# Side-chain edits in a minibinder against an asterid X8 domain-containing protein

The binder covers two patches on its target, an X8 domain-containing protein from asterids. One is a hydrophobic helix near the N terminus, rich in phenylalanine, leucine and isoleucine. The other is formed mostly by strands and loops, where nonpolar side chains lie among backbone groups available for hydrogen bonding. All structures and effects on binding are a prediction model's estimates, presumably reasonable but not measured.

Target sequence: MATVTPPRFLTSLFIFFFIISGGILRHAKGQAPGQAAWCVAKPSTSDKELQNNINYACTYVDCKIIRPGGACYEPQKLVNKASVVMNLYYQANGRHYWNCDFRASAIIAVTDPSYGDCKYEFKK

Starting binder, 85 residues in four helices: DNEEEFMRLALQIKREMDKYIVMVARGDSESEVEAQAEYIKDLFLRMANSIGKEKFKAMLRALAEKRKNDKEAYDAIMEVIEELN

Each step edits the parent sequence, meaning the best design up to that point, and is compared with it.

## Step 1: I21T

Binder I21, in helix 1, rests against target F14 and I107. With threonine here, predicted affinity is essentially unchanged, and the parent sequence is kept. T21 retains target I107 and trades F14 for P43. Threonine is β-branched like isoleucine and probably preserves enough of the packing.

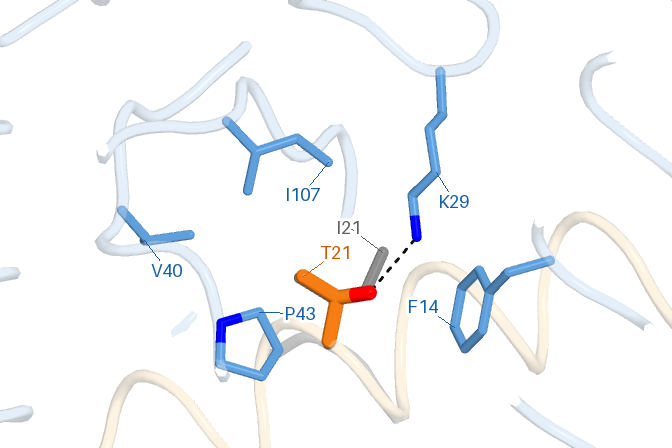
I21T beside target F14, P43 and I107, with the old side chain gray, the new one orange and target residues blue. Each close-up shows one of several predicted models, with close polar atoms joined by dashes; the text follows the consensus of the predictions, so the two can differ.

## Step 2: R26Y

Tyrosine replaces binder R26, which ends helix 1, hydrogen-bonds to the backbone of target P113 and lies against Y115. Predicted affinity falls sharply, and arginine stays. The variant cannot be placed reliably on the target, so its contacts are unknown. A rigid ring may be unable to reproduce the reach and hydrogen bonding of arginine.

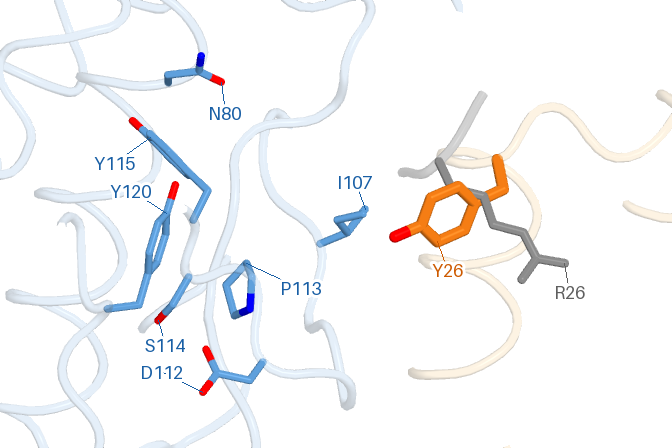
R26Y with target P113, S114 and Y115.

## Step 3: K14L/M17R

In binder helix 1, K14 touches target F17, while M17 contacts target L13, F14 and F17. The double variant is a better predicted binder and becomes the parent sequence. L14 makes no persistent contact, R17 touches only target F14, and binder I21 loses its contact with that ring. These losses do not explain the gain, and neither edit can be credited alone.

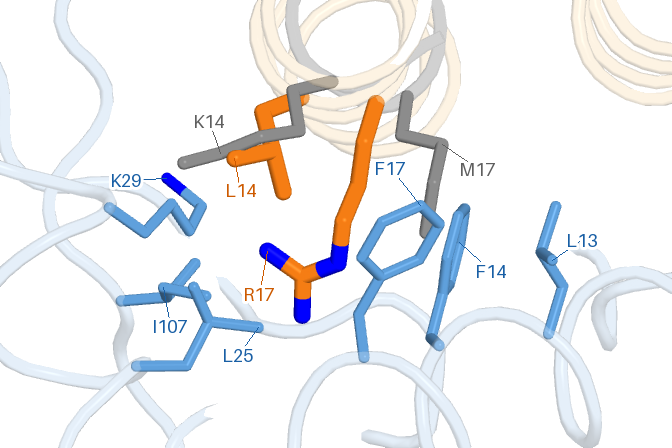
K14L/M17R with target L13, F14 and F17.

## Step 4: E72D/I77T

Both edits shorten side chains in binder helix 4, where E72 meets target I15 and I77 meets target I19. The variant performs about like the parent sequence in silico and is not adopted. D72 only grazes target I15, and T77 only grazes F16 and I19. Binder A10 and F56 also lose target F17 and F16, respectively. These contacts appear to contribute little in this background.

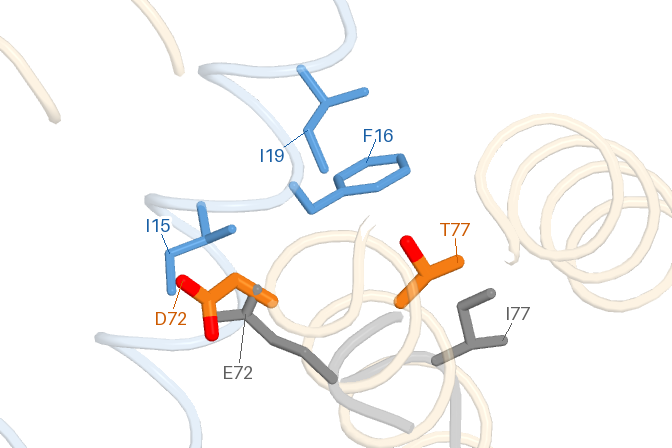
E72D/I77T with target I15, F16 and I19.

## Step 5: D18W/V22I/R26V

These helix 1 positions face the strand-and-loop patch. Binder D18 lies against target A109 and V110, hydrogen-bonding to the backbone of V110 and T111 and to the T111 side chain. Binder V22 touches target T111 and P113, and binder R26 bonds to the P113 backbone.

The variant is expected to be a much weaker binder and is set aside. No dependable binding geometry emerges. Tryptophan and valine probably cannot replace the hydrogen bonds of aspartate and arginine, although the three effects are not separated.

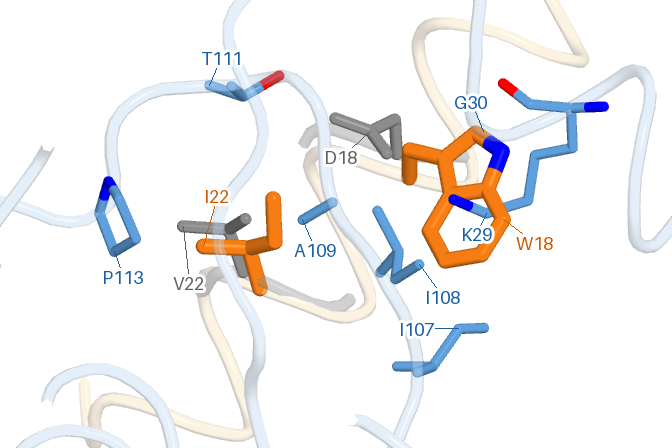
D18W and V22I, with the variant laid onto the parent's pose, near target A109, T111 and P113.

## Step 6: D18T/I21L/E79D

Binder D18 hydrogen-bonds to target V110 and T111, I21 touches target I107, and E79 in helix 4 lies along target R8 and S12. This combination underperforms badly in silico, leaving the parent sequence in place. Its position on the target is uncertain. Disruption of the aspartate's hydrogen bonds is a plausible cause, but altered branching at 21 or shorter reach at 79 could contribute.

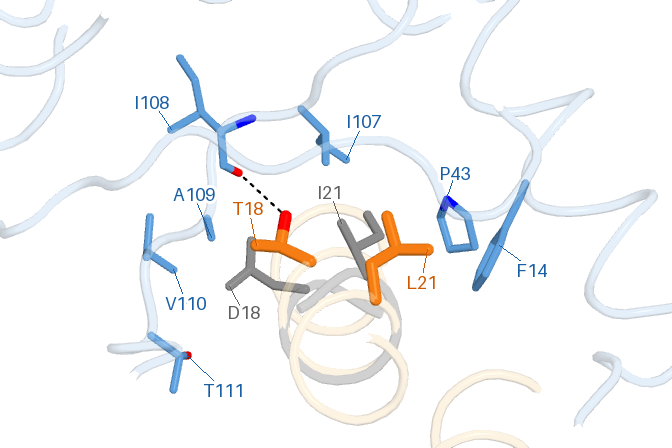
D18T and I21L with target I107, V110 and T111.

## Step 7: A10F/L14K/V80L

In binder helix 1, A10 touches target F17, while L14, which reverts to lysine, has no stable partner. V80 in helix 4 contacts target S12 and L13. Predicted affinity rises, and all three edits are carried forward.

Binder F10 reaches target F17 and I20, K14 regains target F17, and L80 adds target F9 and F16. Binder M47 and F56 lose target F17 and F16, respectively. The larger nonpolar side chains probably cover the hydrophobic helix more fully, though the gain belongs to the set.

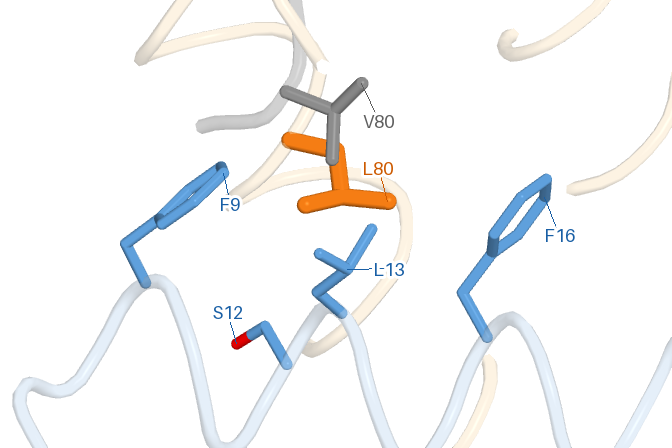
V80L with target F9, S12, L13 and F16.

## Step 8: V24R/R67A

Binder V24 in helix 1 sits against target P43, and R67 in helix 3 brushes target I19. The variant is a far poorer predicted binder and is dropped. R24 still touches target P43 and adds a hydrogen bond to its backbone, while A67 makes no lasting contact. The new bond may not repay the cost of confining a large charged group, or alanine may remove useful support in helix 3.

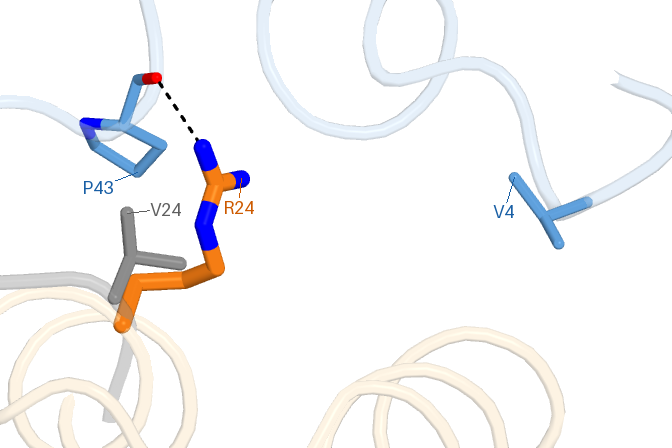
V24R with target V4 and P43.

## Step 9: A37E/E79N

Binder A37 in helix 2 touches target P7. Binder E79 contacts target R8 and S12, forming a salt bridge with the arginine. Predicted affinity holds about level, and the parent sequence stands. E37 meets target L10, N79 hydrogen-bonds to target S12, and binder L63 gains target I19. The salt bridge seems dispensable, or else the new contacts offset its loss.

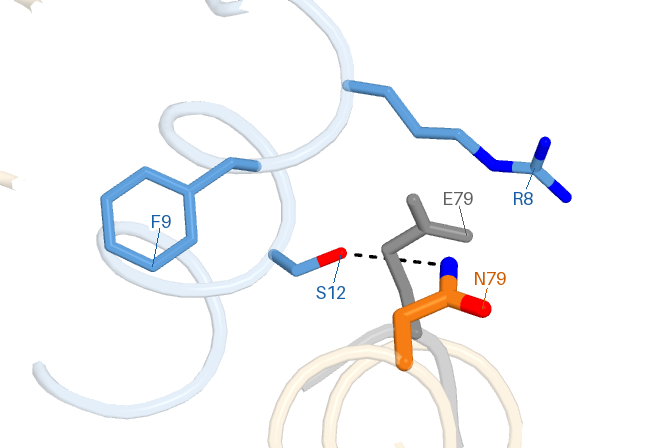
E79N with target R8, F9 and S12.

## Step 10: R26T

Threonine replaces binder R26, which in this parent sequence leans on target Y115. Predicted affinity falls steeply, so the edit is not kept. The model finds no convincing arrangement of the complex. Since both a small polar residue and a large aromatic one fare poorly here, the site probably depends on arginine's combination of length, charge and hydrogen-bond donors.

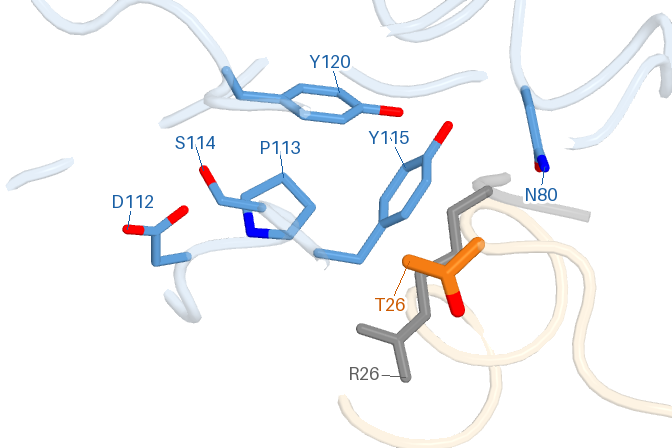
R26T with target D112, P113 and Y115.

## Step 11: L80K/E83L

In binder helix 4, L80 contacts target F9, S12, L13 and F16, and E83 touches F9. The pair underperforms in silico and is discarded.

K80 hydrogen-bonds to target S12 and the F9 backbone while still touching F9, L13 and F16, and binder L83 stays on F9. Other contacts shift in both directions: binder F44 gains target F16, for example, while binder I40 loses target L10. Burying lysine's charge among nonpolar residues likely costs more than its hydrogen bonds return, although that edit is not isolated.

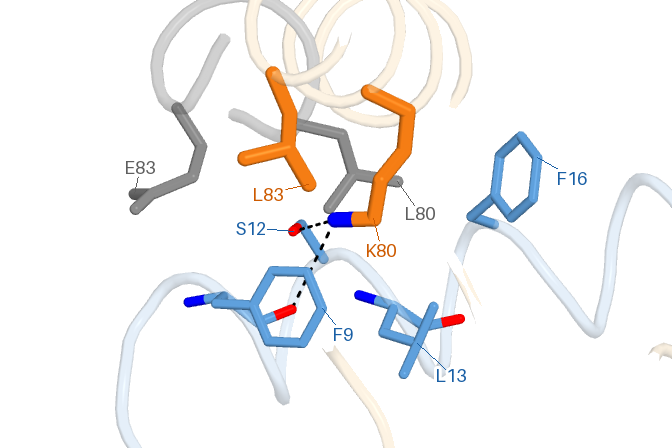
L80K/E83L with target F9, S12, L13 and F16.

## Step 12: R17L/V24M

In helix 1, binder R17 touches target F14 and binder V24 touches target P43. The variant is expected to be a weaker binder, and neither edit is retained. Yet L17 reaches target L13, F14 and F17, M24 adds target V4, and binder I21 regains target F14. The added contacts do not account for the decline, though crowding at either position is possible.

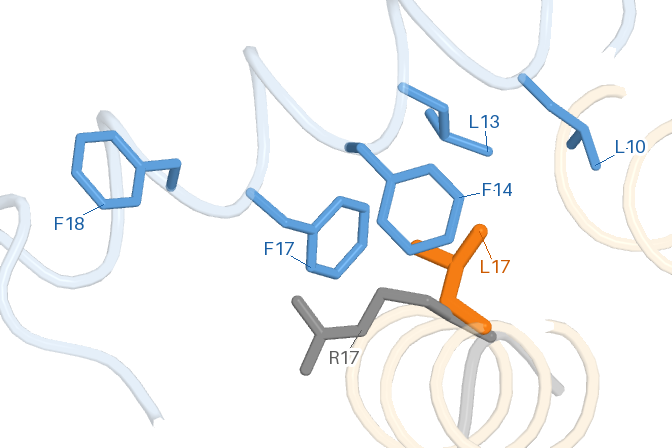
R17L with target L13, F14 and F17.

## Step 13: E83Q

Binder E83, near the end of helix 4, lies against target F9. Exchanging its carboxylate for an amide leaves predicted affinity about the same, and the parent sequence is unchanged. Q83 keeps the contact, suggesting that charge matters little in this interaction with the ring.

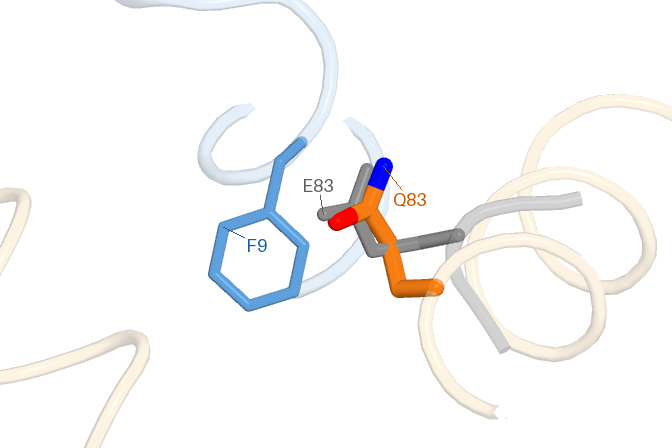
E83Q with target F9.

## Step 14: A76W

Tryptophan replaces binder A76, which faces target S12 and I15 from helix 4. The result is a poorer predicted binder, so alanine remains. W76 keeps both contacts and adds target T11, but binder E72, A73 and Y20 lose target I15, I19 and P6, respectively. The bulky indole probably props apart helices that alanine lets approach closely.

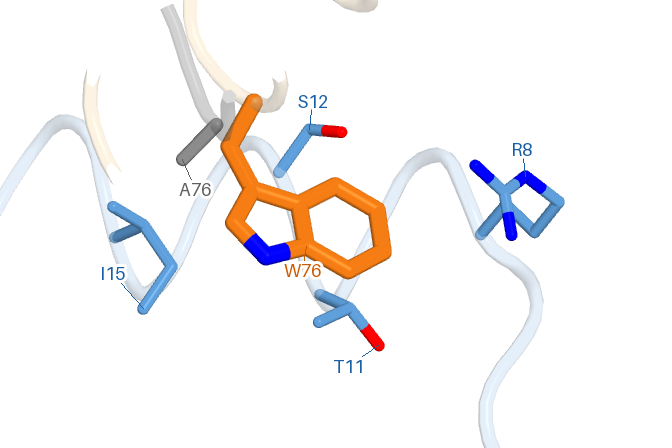
A76W with target T11, S12 and I15.

## Step 15: R17A

This edit trims binder R17, which contacts target F14, to a methyl side chain. The variant outperforms the parent sequence in silico and replaces it. A17 still touches target F14, while the salt bridge between binder E79 and target R8 disappears. Alanine may supply all the packing needed here without confining a long, charged side chain beside aromatic rings.

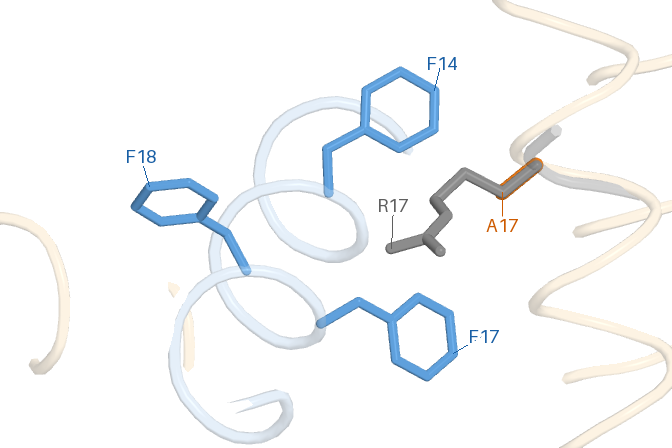
R17A with target F14, F17 and F18.

## Step 16: R67H/E83F

Binder R67 in helix 3 makes only glancing contact with target I19, and E83 in helix 4 rests on target F9. Predicted affinity rises, and both edits enter the parent sequence.

H67 settles against target I19, and F83 stays on target F9. Binder I21 and I77 gain target F14 and I19, respectively, and the salt bridge to target R8 returns, while binder A37 loses target P7. Rings may suit these nonpolar partners better than charged chains do, but the share of each edit is unknown.

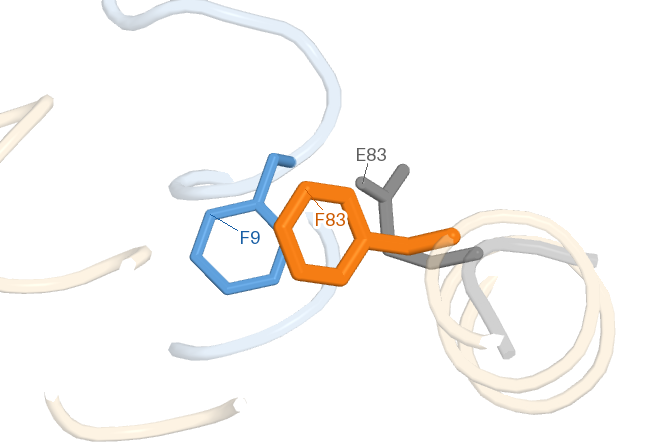
E83F with target F9.

## Step 17: A25V/I40L/A76Y

Binder A25 in helix 1 touches target V40 and hydrogen-bonds through its backbone to target S83. Binder I40 in helix 2 meets target L10, and A76 faces target S12 and I15. The variant is a much poorer predicted binder and is not carried forward.

V25 adds target P43 but loses the hydrogen bond, L40 adds target L13, and Y76 adds target T11 and a backbone hydrogen bond to S12. Binder R26 and G27 lose their bonds to target P113 and K77, and binder E72 loses target I15. Extra bulk at 25 may displace the end of helix 1, while tyrosine may crowd position 76 as tryptophan appears to.

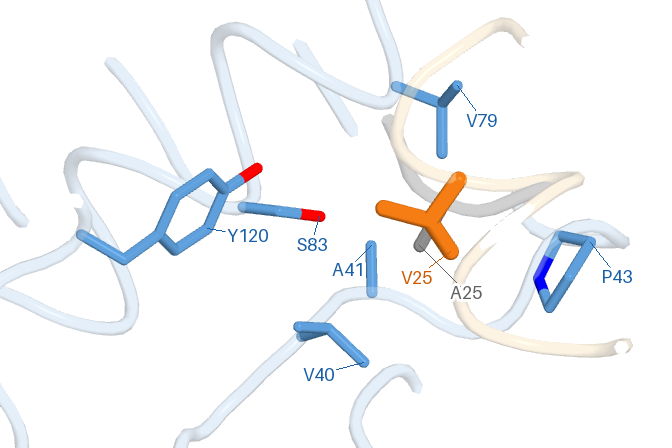
A25V with target V40, P43 and S83.

## Step 18: F44A/L63P

Binder F44 in helix 2 covers target F9 and L13, and L63 in helix 3 covers target F16 and I19. Predicted affinity falls markedly, and the parent sequence is retained. A44 keeps only target F9, and P63 has no consistent contact. Binder E79 switches from packing against target S12 to hydrogen bonding with it. Lost hydrophobic surface is a likely cause, and proline may also distort helix 3.

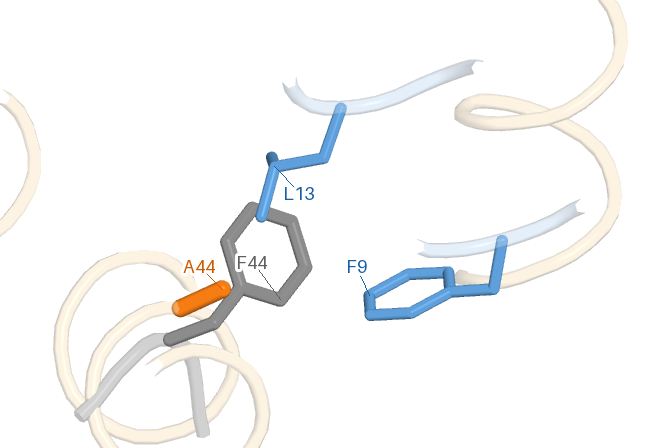
F44A with target F9 and L13.

## Step 19: K19I/A25L

In helix 1, binder K19 skims target T111, while A25 sits against target V40 with its backbone bonded to target S83. The variant underperforms by a wide margin in silico and is set aside. Its binding mode is unresolved. As with valine, there may be too little room for leucine at 25, although an effect of K19I cannot be excluded.

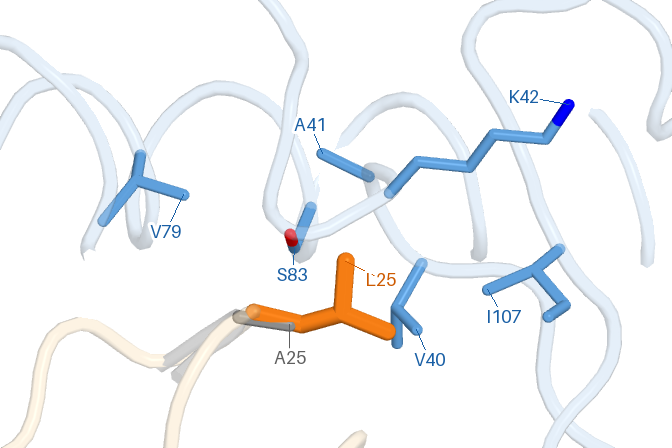
A25L, with the variant laid onto the parent's pose, near target V40, A41 and S83.

## The resulting design: A10F/M17A/R67H/V80L/E83F

The best design is the one from step 16. It is expected to be a far stronger binder than the starting sequence, and its interface is predicted with confidence.

Final sequence: DNEEEFMRLFLQIKREADKYIVMVARGDSESEVEAQAEYIKDLFLRMANSIGKEKFKAMLRALAEKHKNDKEAYDAIMELIEFLN

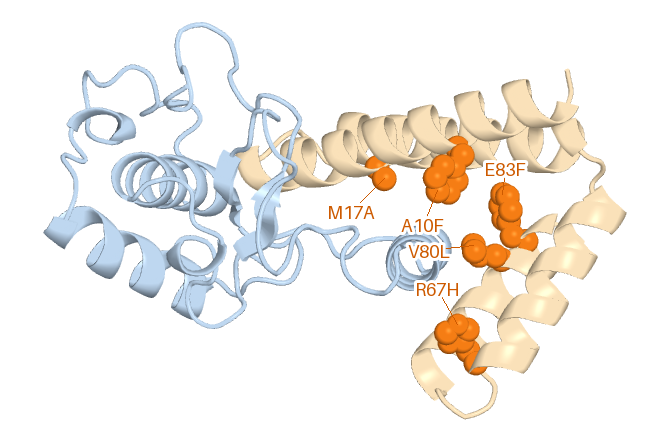
The whole final complex, with the target pale blue, the binder pale orange and side chains that differ from the start as orange spheres.

## What the predictions favor against this target

At the strand-and-loop patch, the predictions favor preserving hydrogen bonds and a close fit. The clearest case is binder R26, which bonds to the target P113 backbone and is replaceable by neither tyrosine nor threonine. Binder D18 bonds to target V110 and T111 and, in the final model, forms a salt bridge with the target's own R26. Aspartate at binder position 18, valine at 24 and alanine at 25 all appear worth keeping, though that evidence comes from combined edits.

Along the target's hydrophobic helix, the predictions favor broad coverage by aromatic and aliphatic side chains: binder F10, F44, L63, H67, L80 and F83, each supported only as part of a group. Single edits favor alanine over arginine at binder position 17 and over tryptophan at 76. Binder positions 21, 37, 72, 77 and 79 accept certain polar replacements with little predicted change.

The predictions argue against bulk at binder positions 24, 25 and 76, a buried charge at 80, proline in helix 3, and loss of the polar side chains at 18 and 26. Additional contacts alone do not ensure higher predicted affinity. The favored design covers the hydrophobic helix while keeping the hydrogen bonds of binder helix 1 intact.